The target is a glutathione S-transferase family protein from Pseudomonadota.

Target sequence: MTIKLHVFPLSPRAFKVLFAAHQIGVPYEMVFVNFATGATQTPAYGELNPNRRMPVLEDGDYRLWESNAIVQYLAALRPESGYLPADLKERMTAIKWQFWESAHWDPAAAIFMFERVVKKLFNRGPADEGEIKRGNELMARLGPVLDGQLAKTRYVGSDRMTVADLSIASTLASAEDAQMPIGEYRHIQRWITEMKALPAWAKTVAMQKPPG

Starting minibinder sequence: MMTLEEFIEEVLKEAKKLKEKYENSDLSDEQKYIILSPLTGVENILKILKKSPDAKFDEVQQIKDFLKDFEELLDKDVEEGVKLAEDIYDEWRR

Here is the predicted structure of the unmutated complex.
Amino acid sequence: MTIKLHVFPLSPRAFKVLFAAHQIGVPYEMVFVNFATGATQTPAYGELNPNRRMPVLEDGDYRLWESNAIVQYLAALRPESGYLPADLKERMTAIKWQFWESAHWDPAAAIFMFERVVKKLFNRGPADEGEIKRGNELMARLGPVLDGQLAKTRYVGSDRMTVADLSIASTLASAEDAQMPIGEYRHIQRWITEMKALPAWAKTVAMQKPPG
Amino acid sequence: MMTLEEFIEEVLKEAKKLKEKYENSDLSDEQKYIILSPLTGVENILKILKKSPDAKFDEVQQIKDFLKDFEELLDKDVEEGVKLAEDIYDEWRR
């Protein structure tokens, strides 16, 4: 039975779960969630995810929301892949960075995505200077944390790629369009260049055409 | 027989016509701003789908159906249409 991924293709969180499926090698069927039409506002979608967000993973009767949980689920379907390590300390290091991404990194990256990409899509005026300033302050604190880790290890917290890399790299798929202030972090730049060179990255990009 | 690209162009024209309808309406400037936003979003998504090798007829049909339903809702109950427009936009913030 094929896993279904309920996504809107242009979403960064859609990129995350699609990229993870491609890189880990889990077959799936994409189910299009049409955000433009209010698809998440229906009672049926509320039963799929009470938060009315995407992505959602469907595996038979099983429904899973939270993009980082979905990435872990996909990795656990292929335990030999090592993206979710079997060793306790290695696994918890990867999971720690996934929590860091959700709790700290994504909210900072999302400011730039919303103010510079989403507002343009919906003609909601120019970027709010106060929000950009807040985003810059957050990235000034968080960038050194990620860059400092990547100075020590080839990947995030490890010399092998894990779910941490899949989750965090995906937030940078639209970094140029969003003008995220990460250009000065040389270890992040080395690492994201390596991640973008993966065949799975190109495959995922081909499925999602970011707005110009 | 209509190609997907021709269908997308048809739905783009429908979206533009609907924007003109409400832009020229007697709604407040704030209501117009809110209502026109998802219609602009639809136009931009259709332009992206037009360039996408993975675009499907069903995805475009869903957008066409939304435009009809949104117009009917706005004409029947503008406050509910404004609420729906804001809910659509707010989904992107999340």

All structures and binding effects described here are predicted by computation rather than measured.

## Design 1

Ser37→Ile/Thr40→Asn, both in binder helix 2, sends computed binding sharply down from the starting baseline. Ser37 hydrogen-bonds to target Arg124 and the backbone of target Phe122, whereas isoleucine, lacking a hydroxyl, only rests against them. Asn40 adds contact with target Phe122, but binder Glu86 loses its salt bridge to Arg124.

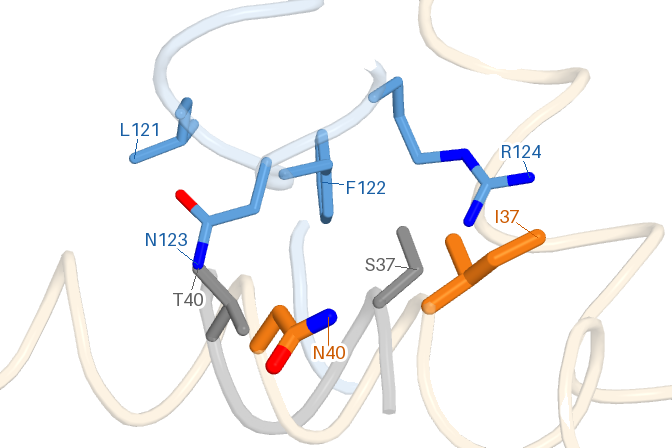
Ser37→Ile/Thr40→Asn near target Phe122, Asn123 and Arg124, with old side chains gray, new ones orange and target residues blue. These views use one predicted model apiece and draw its polar contacts as dashes; the text counts only contacts that most of the models share.

## Design 2

With Thr40→Asn alone, computed binding goes down. Asparagine keeps threonine's contact with target Asn123 and also reaches target Phe122, yet binder Ser37 loses its hydrogen bond to the Phe122 backbone. The steeper fall in design 1 suggests that Ile37 carries an additional cost.

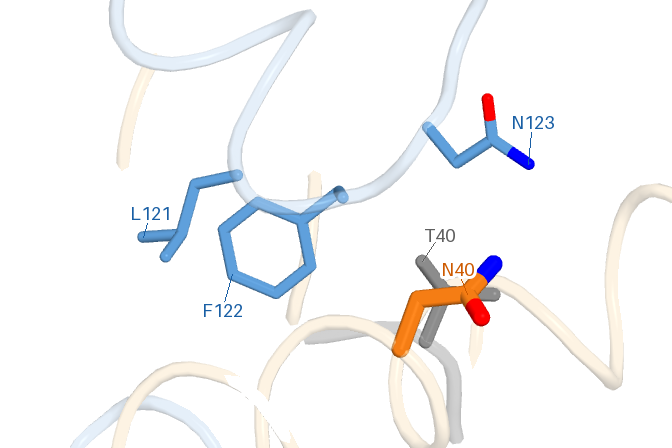
Thr40→Asn beside target Leu121, Phe122 and Asn123.

## Design 3

Computed binding goes down for Phe66→Asn/Ile88→Met. In helix 3, Asn66 gains a hydrogen bond to target Thr37, which the phenylalanine only lies against. In helix 4, Met88 retains target Thr37 and Gly38 but loses Ala36. The new bond may not repay the loss of nonpolar surface.

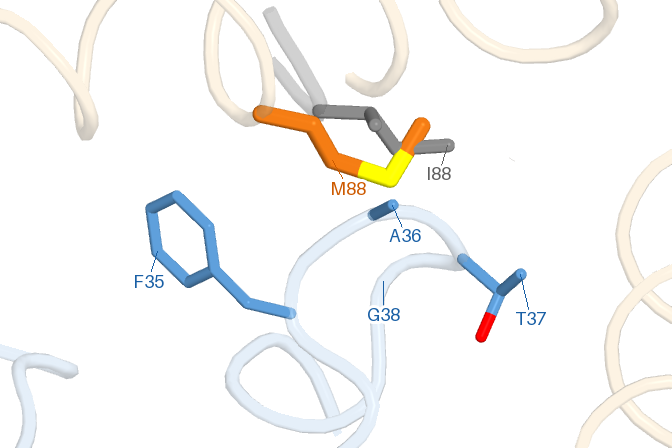
Ile88→Met with target Phe35, Ala36, Thr37 and Gly38.

## Design 4

Gly41→Ala/Arg94→Leu takes computed binding up and becomes the baseline. In helix 2, alanine's methyl group meets target Leu121 and Phe122, which glycine only grazes. At the binder's C-terminus, leucine preserves the backbone hydrogen bond to target Arg13 while removing a positive charge beside target Arg53. Closer packing, reduced repulsion or both could account for the gain.

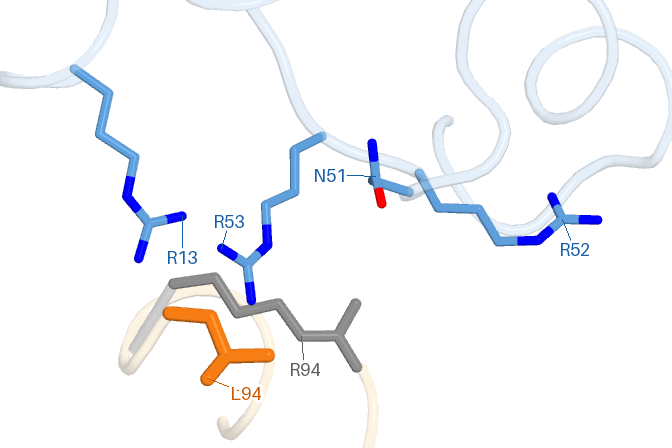
Arg94→Leu near target Arg13 and Arg53.

## Design 5

Asn44→Val, in helix 2, brings computed binding down. Both side chains touch target Leu121, but only asparagine can hydrogen-bond to its backbone. That bond appears to matter more than the contacts gained elsewhere, including a salt bridge from binder Lys56 to target Glu29.

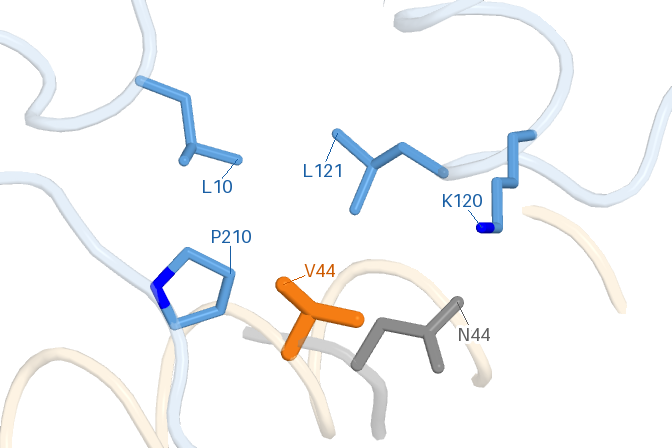
Asn44→Val among target Leu10, Lys120, Leu121 and Pro210.

## Design 6

For Ile88→Thr/Tyr89→Gln, computed binding goes down steeply. These helix 4 residues together cover target Ala36, Thr37, Gly38, Phe114, Phe122 and Arg124. Thr88 retains only Ala36, and Gln89 loses Phe114, although it hydrogen-bonds to Arg124. Smaller polar side chains probably match this largely hydrophobic surface poorly.

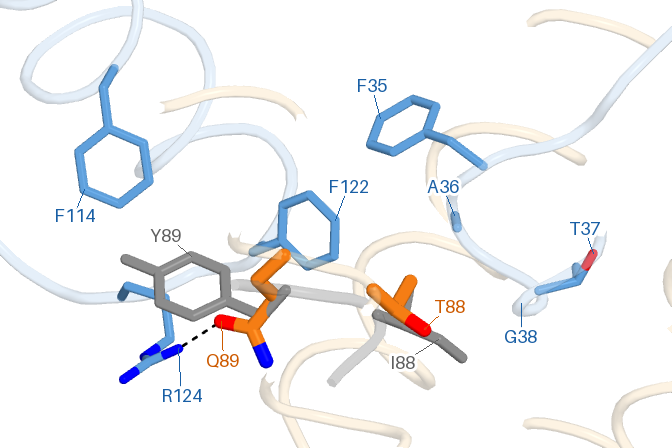
Ile88→Thr/Tyr89→Gln with target Ala36, Thr37, Phe114, Phe122 and Arg124.

## Design 7

Tyr33→Trp/Glu59→Lys moves computed binding down. In helix 2, Trp33 still leans on target Arg124 but lacks tyrosine's hydrogen bond to its backbone. In helix 3, Lys59 touches target Met207 rather than Phe32. Binder Ile45 and Ile48 also part from target Phe8 and Leu10, so the cost may be spread across the interface.

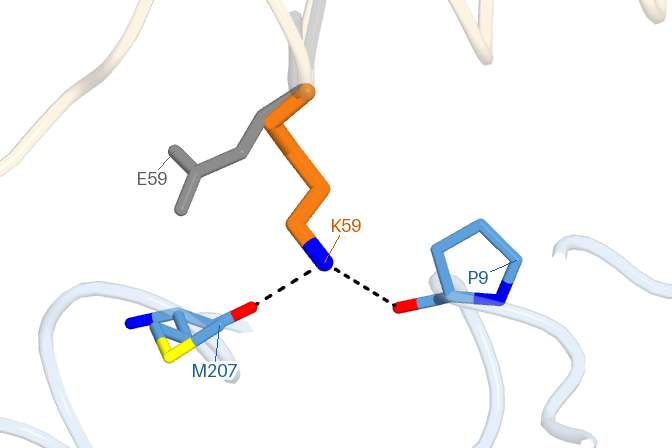
Glu59→Lys near target Pro9 and Met207, with the old binder superimposed on the new pose.

## Design 8

Computed binding goes far down with Ala41→Thr/Tyr89→Asp. In the baseline, both binder positions contact target Phe122, and a branched residue at 41 or a charge at 89 could disturb that fit. This remains conjecture, because the new complex cannot be modelled reliably.

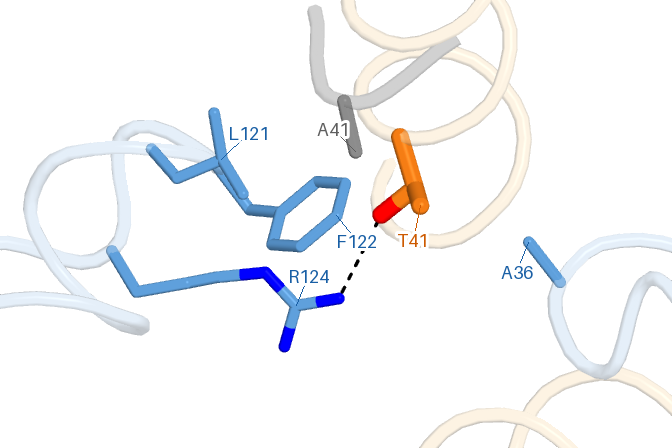
Ala41→Thr near target Ala36, Leu121, Phe122 and Arg124.

## Design 9

Pro38→Arg/Tyr89→Thr drives computed binding well down. In helix 2, Arg38 hydrogen-bonds to the backbone of target Ala36, which proline scarcely reaches. Thr89, however, keeps only target Arg124, giving up Phe114 and Phe122, and binder Ser37 loses its bond to the Phe122 backbone. The missing aromatic packing is a plausible cause.

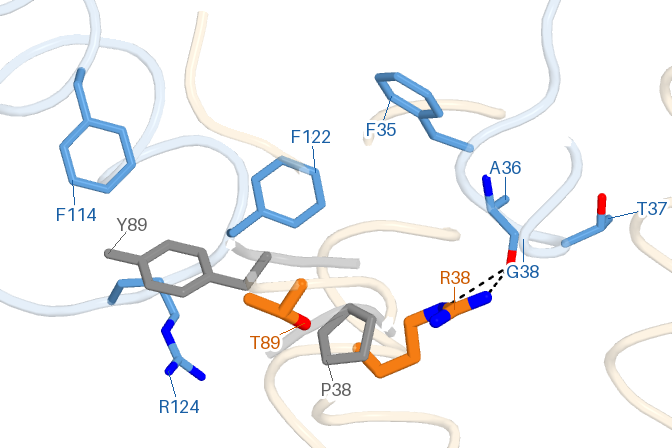
Pro38→Arg/Tyr89→Thr with target Ala36, Phe114, Phe122 and Arg124.

## Design 10

Trp92→Glu, in the binder's C-terminal loop, leaves computed binding about level, and the baseline stands. Tryptophan lies against target Phe8, Phe35, Val118, Leu121 and Phe122, while glutamate only brushes target Phe114 and Arg124 in a different binding pose. These contacts do not explain why so little is lost.

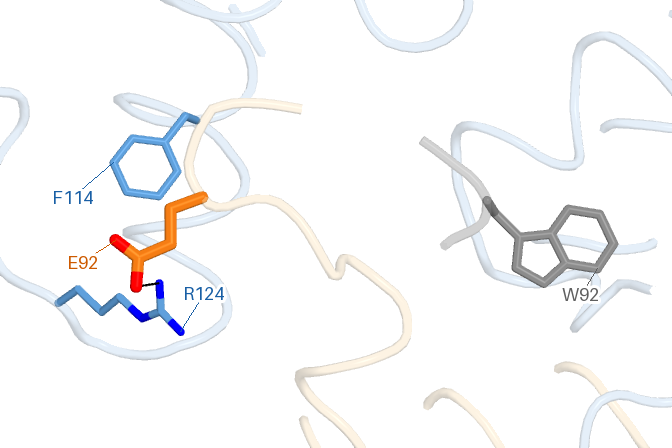
Trp92→Glu near target Phe114 and Arg124, with the old binder superimposed on the new pose.

## Design 11

With Glu59→Tyr/Trp92→Ala, computed binding goes up, and both changes are carried forward. Tyr59 keeps the contact with target Phe32, adds Met30 and hydrogen-bonds to the Met30 backbone; its ring plausibly suits these nonpolar strand residues better than a carboxylate. Ala92 still touches target Phe35 and Phe122, and binder Leu94 now reaches Phe35 too. The contributions cannot be separated, but tryptophan again appears dispensable.

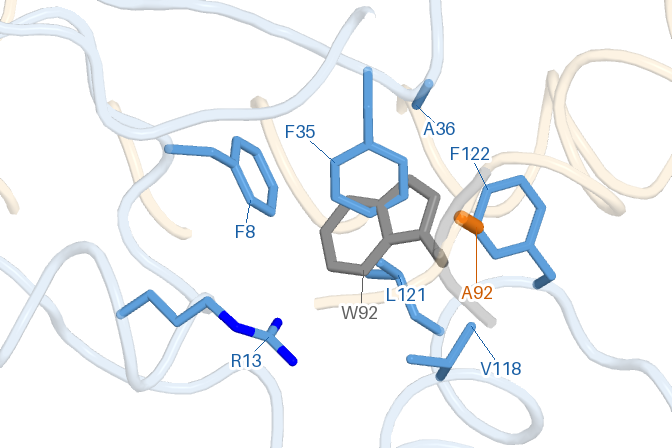
Trp92→Ala among target Phe8, Phe35, Val118, Leu121 and Phe122.

## Design 12

Ile63→Val, in helix 3, sends computed binding up and sets a new baseline. Both side chains make only marginal contact with target Asn34 and Thr37, while binder Leu94 shifts from target Ser11 and Phe35 to Arg53. The contacts offer no clear reason for the gain.

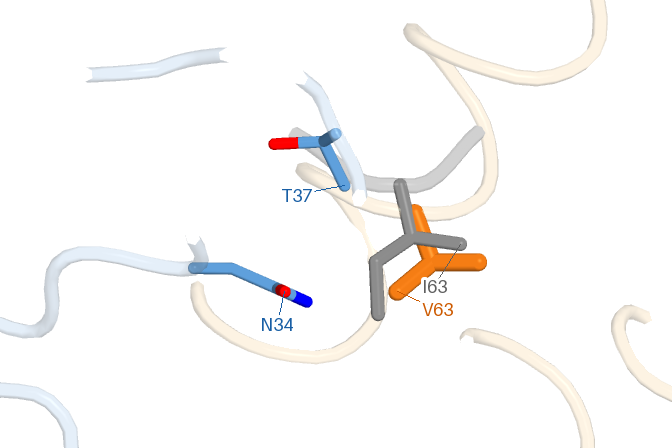
Ile63→Val near target Asn34 and Thr37.

## Design 13

Computed binding goes sharply down for Ser37→Tyr/Leu94→Tyr. The binder adopts another pose, with Tyr37 against target Leu10, Leu121 and Phe122 and without serine's bond to the Phe122 backbone. Tyr94 stays beside target Arg53 and bonds through its backbone to target Arg13. As in design 1, a larger residue at 37 may be the obstacle.

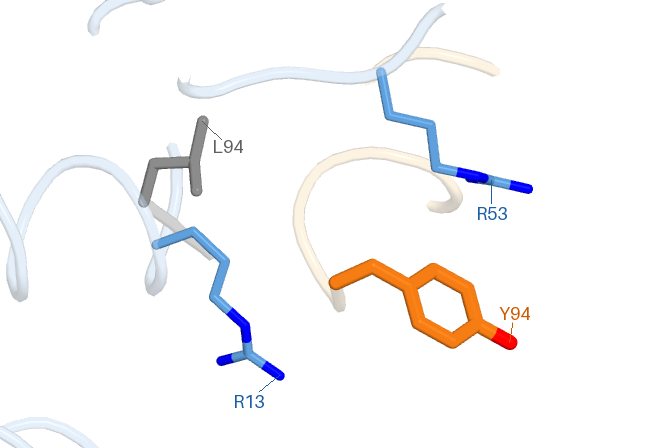
Leu94→Tyr near target Arg13 and Arg53, with the old binder superimposed on the new pose.

## Design 14

Tyr59→Phe takes computed binding down. The ring stays on target Phe32 but exchanges Met30 for Asn34. Since only a hydroxyl is removed, that group probably helps seat the ring against Met30, although this baseline lacks the hydrogen bond seen in design 11.

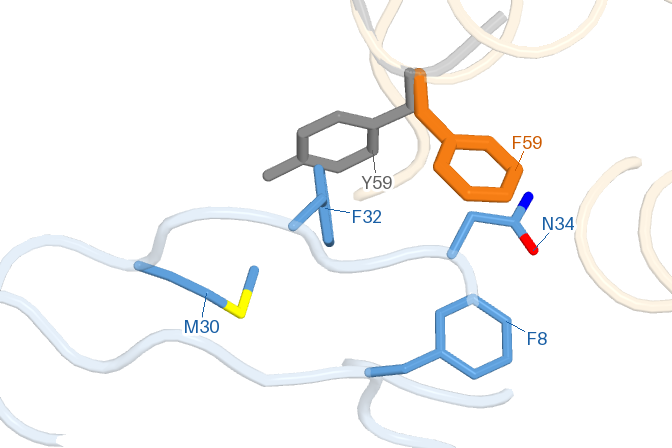
Tyr59→Phe with target Met30, Phe32 and Asn34.

## Design 15

With Tyr89→Phe/Ala92→Gly, computed binding goes down by a wide margin. In an altered pose, Phe89 trades target Phe114 and Arg124 for Leu10 and Leu121, while Gly92 leaves target Phe35 and Phe122. Retaining a ring at 89 is not enough here; the lost hydroxyl, a more flexible tail or both may be responsible.

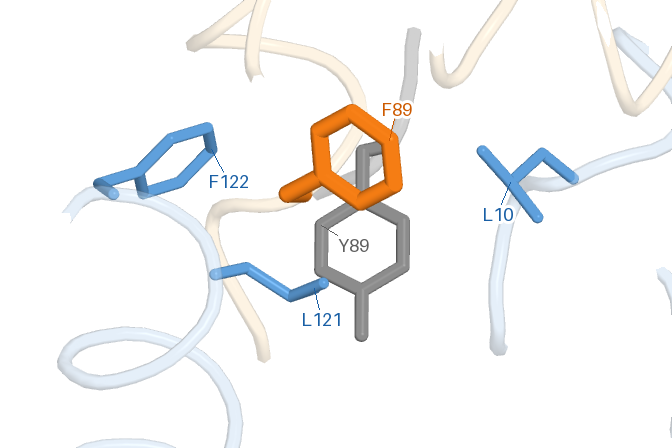
Tyr89→Phe near target Leu10, Leu121 and Phe122, with the old binder superimposed on the new pose.

## Design 16

Ser37→Trp/Phe66→Glu pushes computed binding far down. Trp37 keeps contact with target Arg124 but forfeits the bond to the target's Phe122 backbone. Glu66 hydrogen-bonds to target Asn34 and Thr37, yet, as in design 3, new polar bonds at 66 accompany a worse prediction.

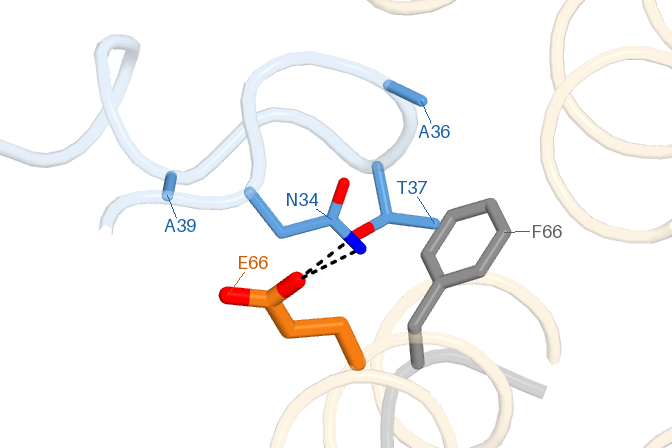
Phe66→Glu beside target Asn34, Ala36 and Thr37.

## Design 17

Computed binding goes steeply down with Ile45→Tyr/Arg93→Val. In helix 2, Tyr45 extends beyond target Phe8 to Phe32 and Asn34, while binder Leu49 loses Phe32 and binder Tyr59 loses target Met30, which suggests crowding. In the tail, Val93 also gives up arginine's contact with target Phe114.

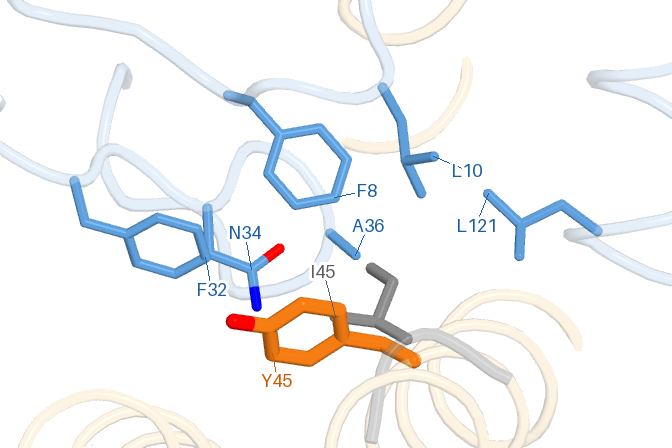
Ile45→Tyr among target Phe8, Leu10, Phe32 and Asn34.

## Design 18

Val42→Gln, in helix 2, moves computed binding up and is kept. Valine merely touches target Ala36, whereas the longer glutamine hydrogen-bonds to its backbone and to target Asn34. Binder Gln62 also gains a bond to the Asn34 backbone. The amide probably satisfies polar groups on this target loop that valine cannot.

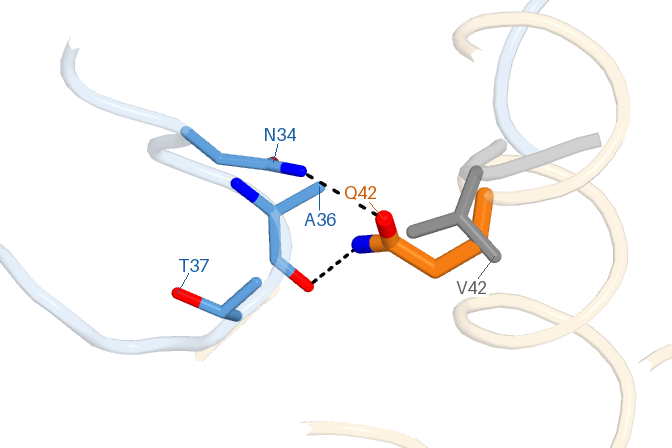
Val42→Gln with target Asn34, Ala36 and Thr37.

## Final design

Design 18 is the best overall, with a confidently modelled interface and computed binding far above the start. It carries Gly41→Ala/Val42→Gln/Glu59→Tyr/Ile63→Val/Trp92→Ala/Arg94→Leu.

Final sequence: MMTLEEFIEEVLKEAKKLKEKYENSDLSDEQKYIILSPLTAQENILKILKKSPDAKFDYVQQVKDFLKDFEELLDKDVEEGVKLAEDIYDEARL

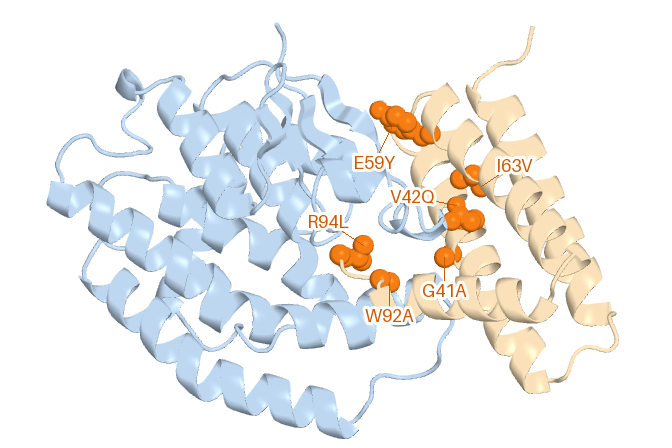
The final complex, with the target pale blue, the binder pale orange and side chains that differ from the start as orange spheres.

## What the predictions favor

Around target Leu121 to Arg124, the predictions favor small or polar side chains on binder helix 2: Ser37 and Asn44 for backbone hydrogen bonds, Thr40 beside Asn123, and Ala41 for close packing. From helix 4, Tyr89 spans target Phe114, Phe122 and Arg124, and Glu86 pairs with Arg124. Every design replacing Ser37 or Tyr89 is predicted to bind much more weakly, though each includes a second change.

Along target Met30 to Thr37, the predictions favor tyrosine at binder position 59, a hydrogen-bonding amide at 42, valine at 63 and, less certainly, nonpolar residues at 66 and 88. In the binder's tail, Ala92 suffices, with Leu94 lying against target Phe8, Phe35, Met113 and Val118.

Bulk at binder positions 37 and 45, polar substitutes at 66 and 89, and perhaps a positive charge at 94 are best avoided. New contacts often fail to raise computed binding when they come at the expense of existing backbone hydrogen bonds or hydrophobic packing.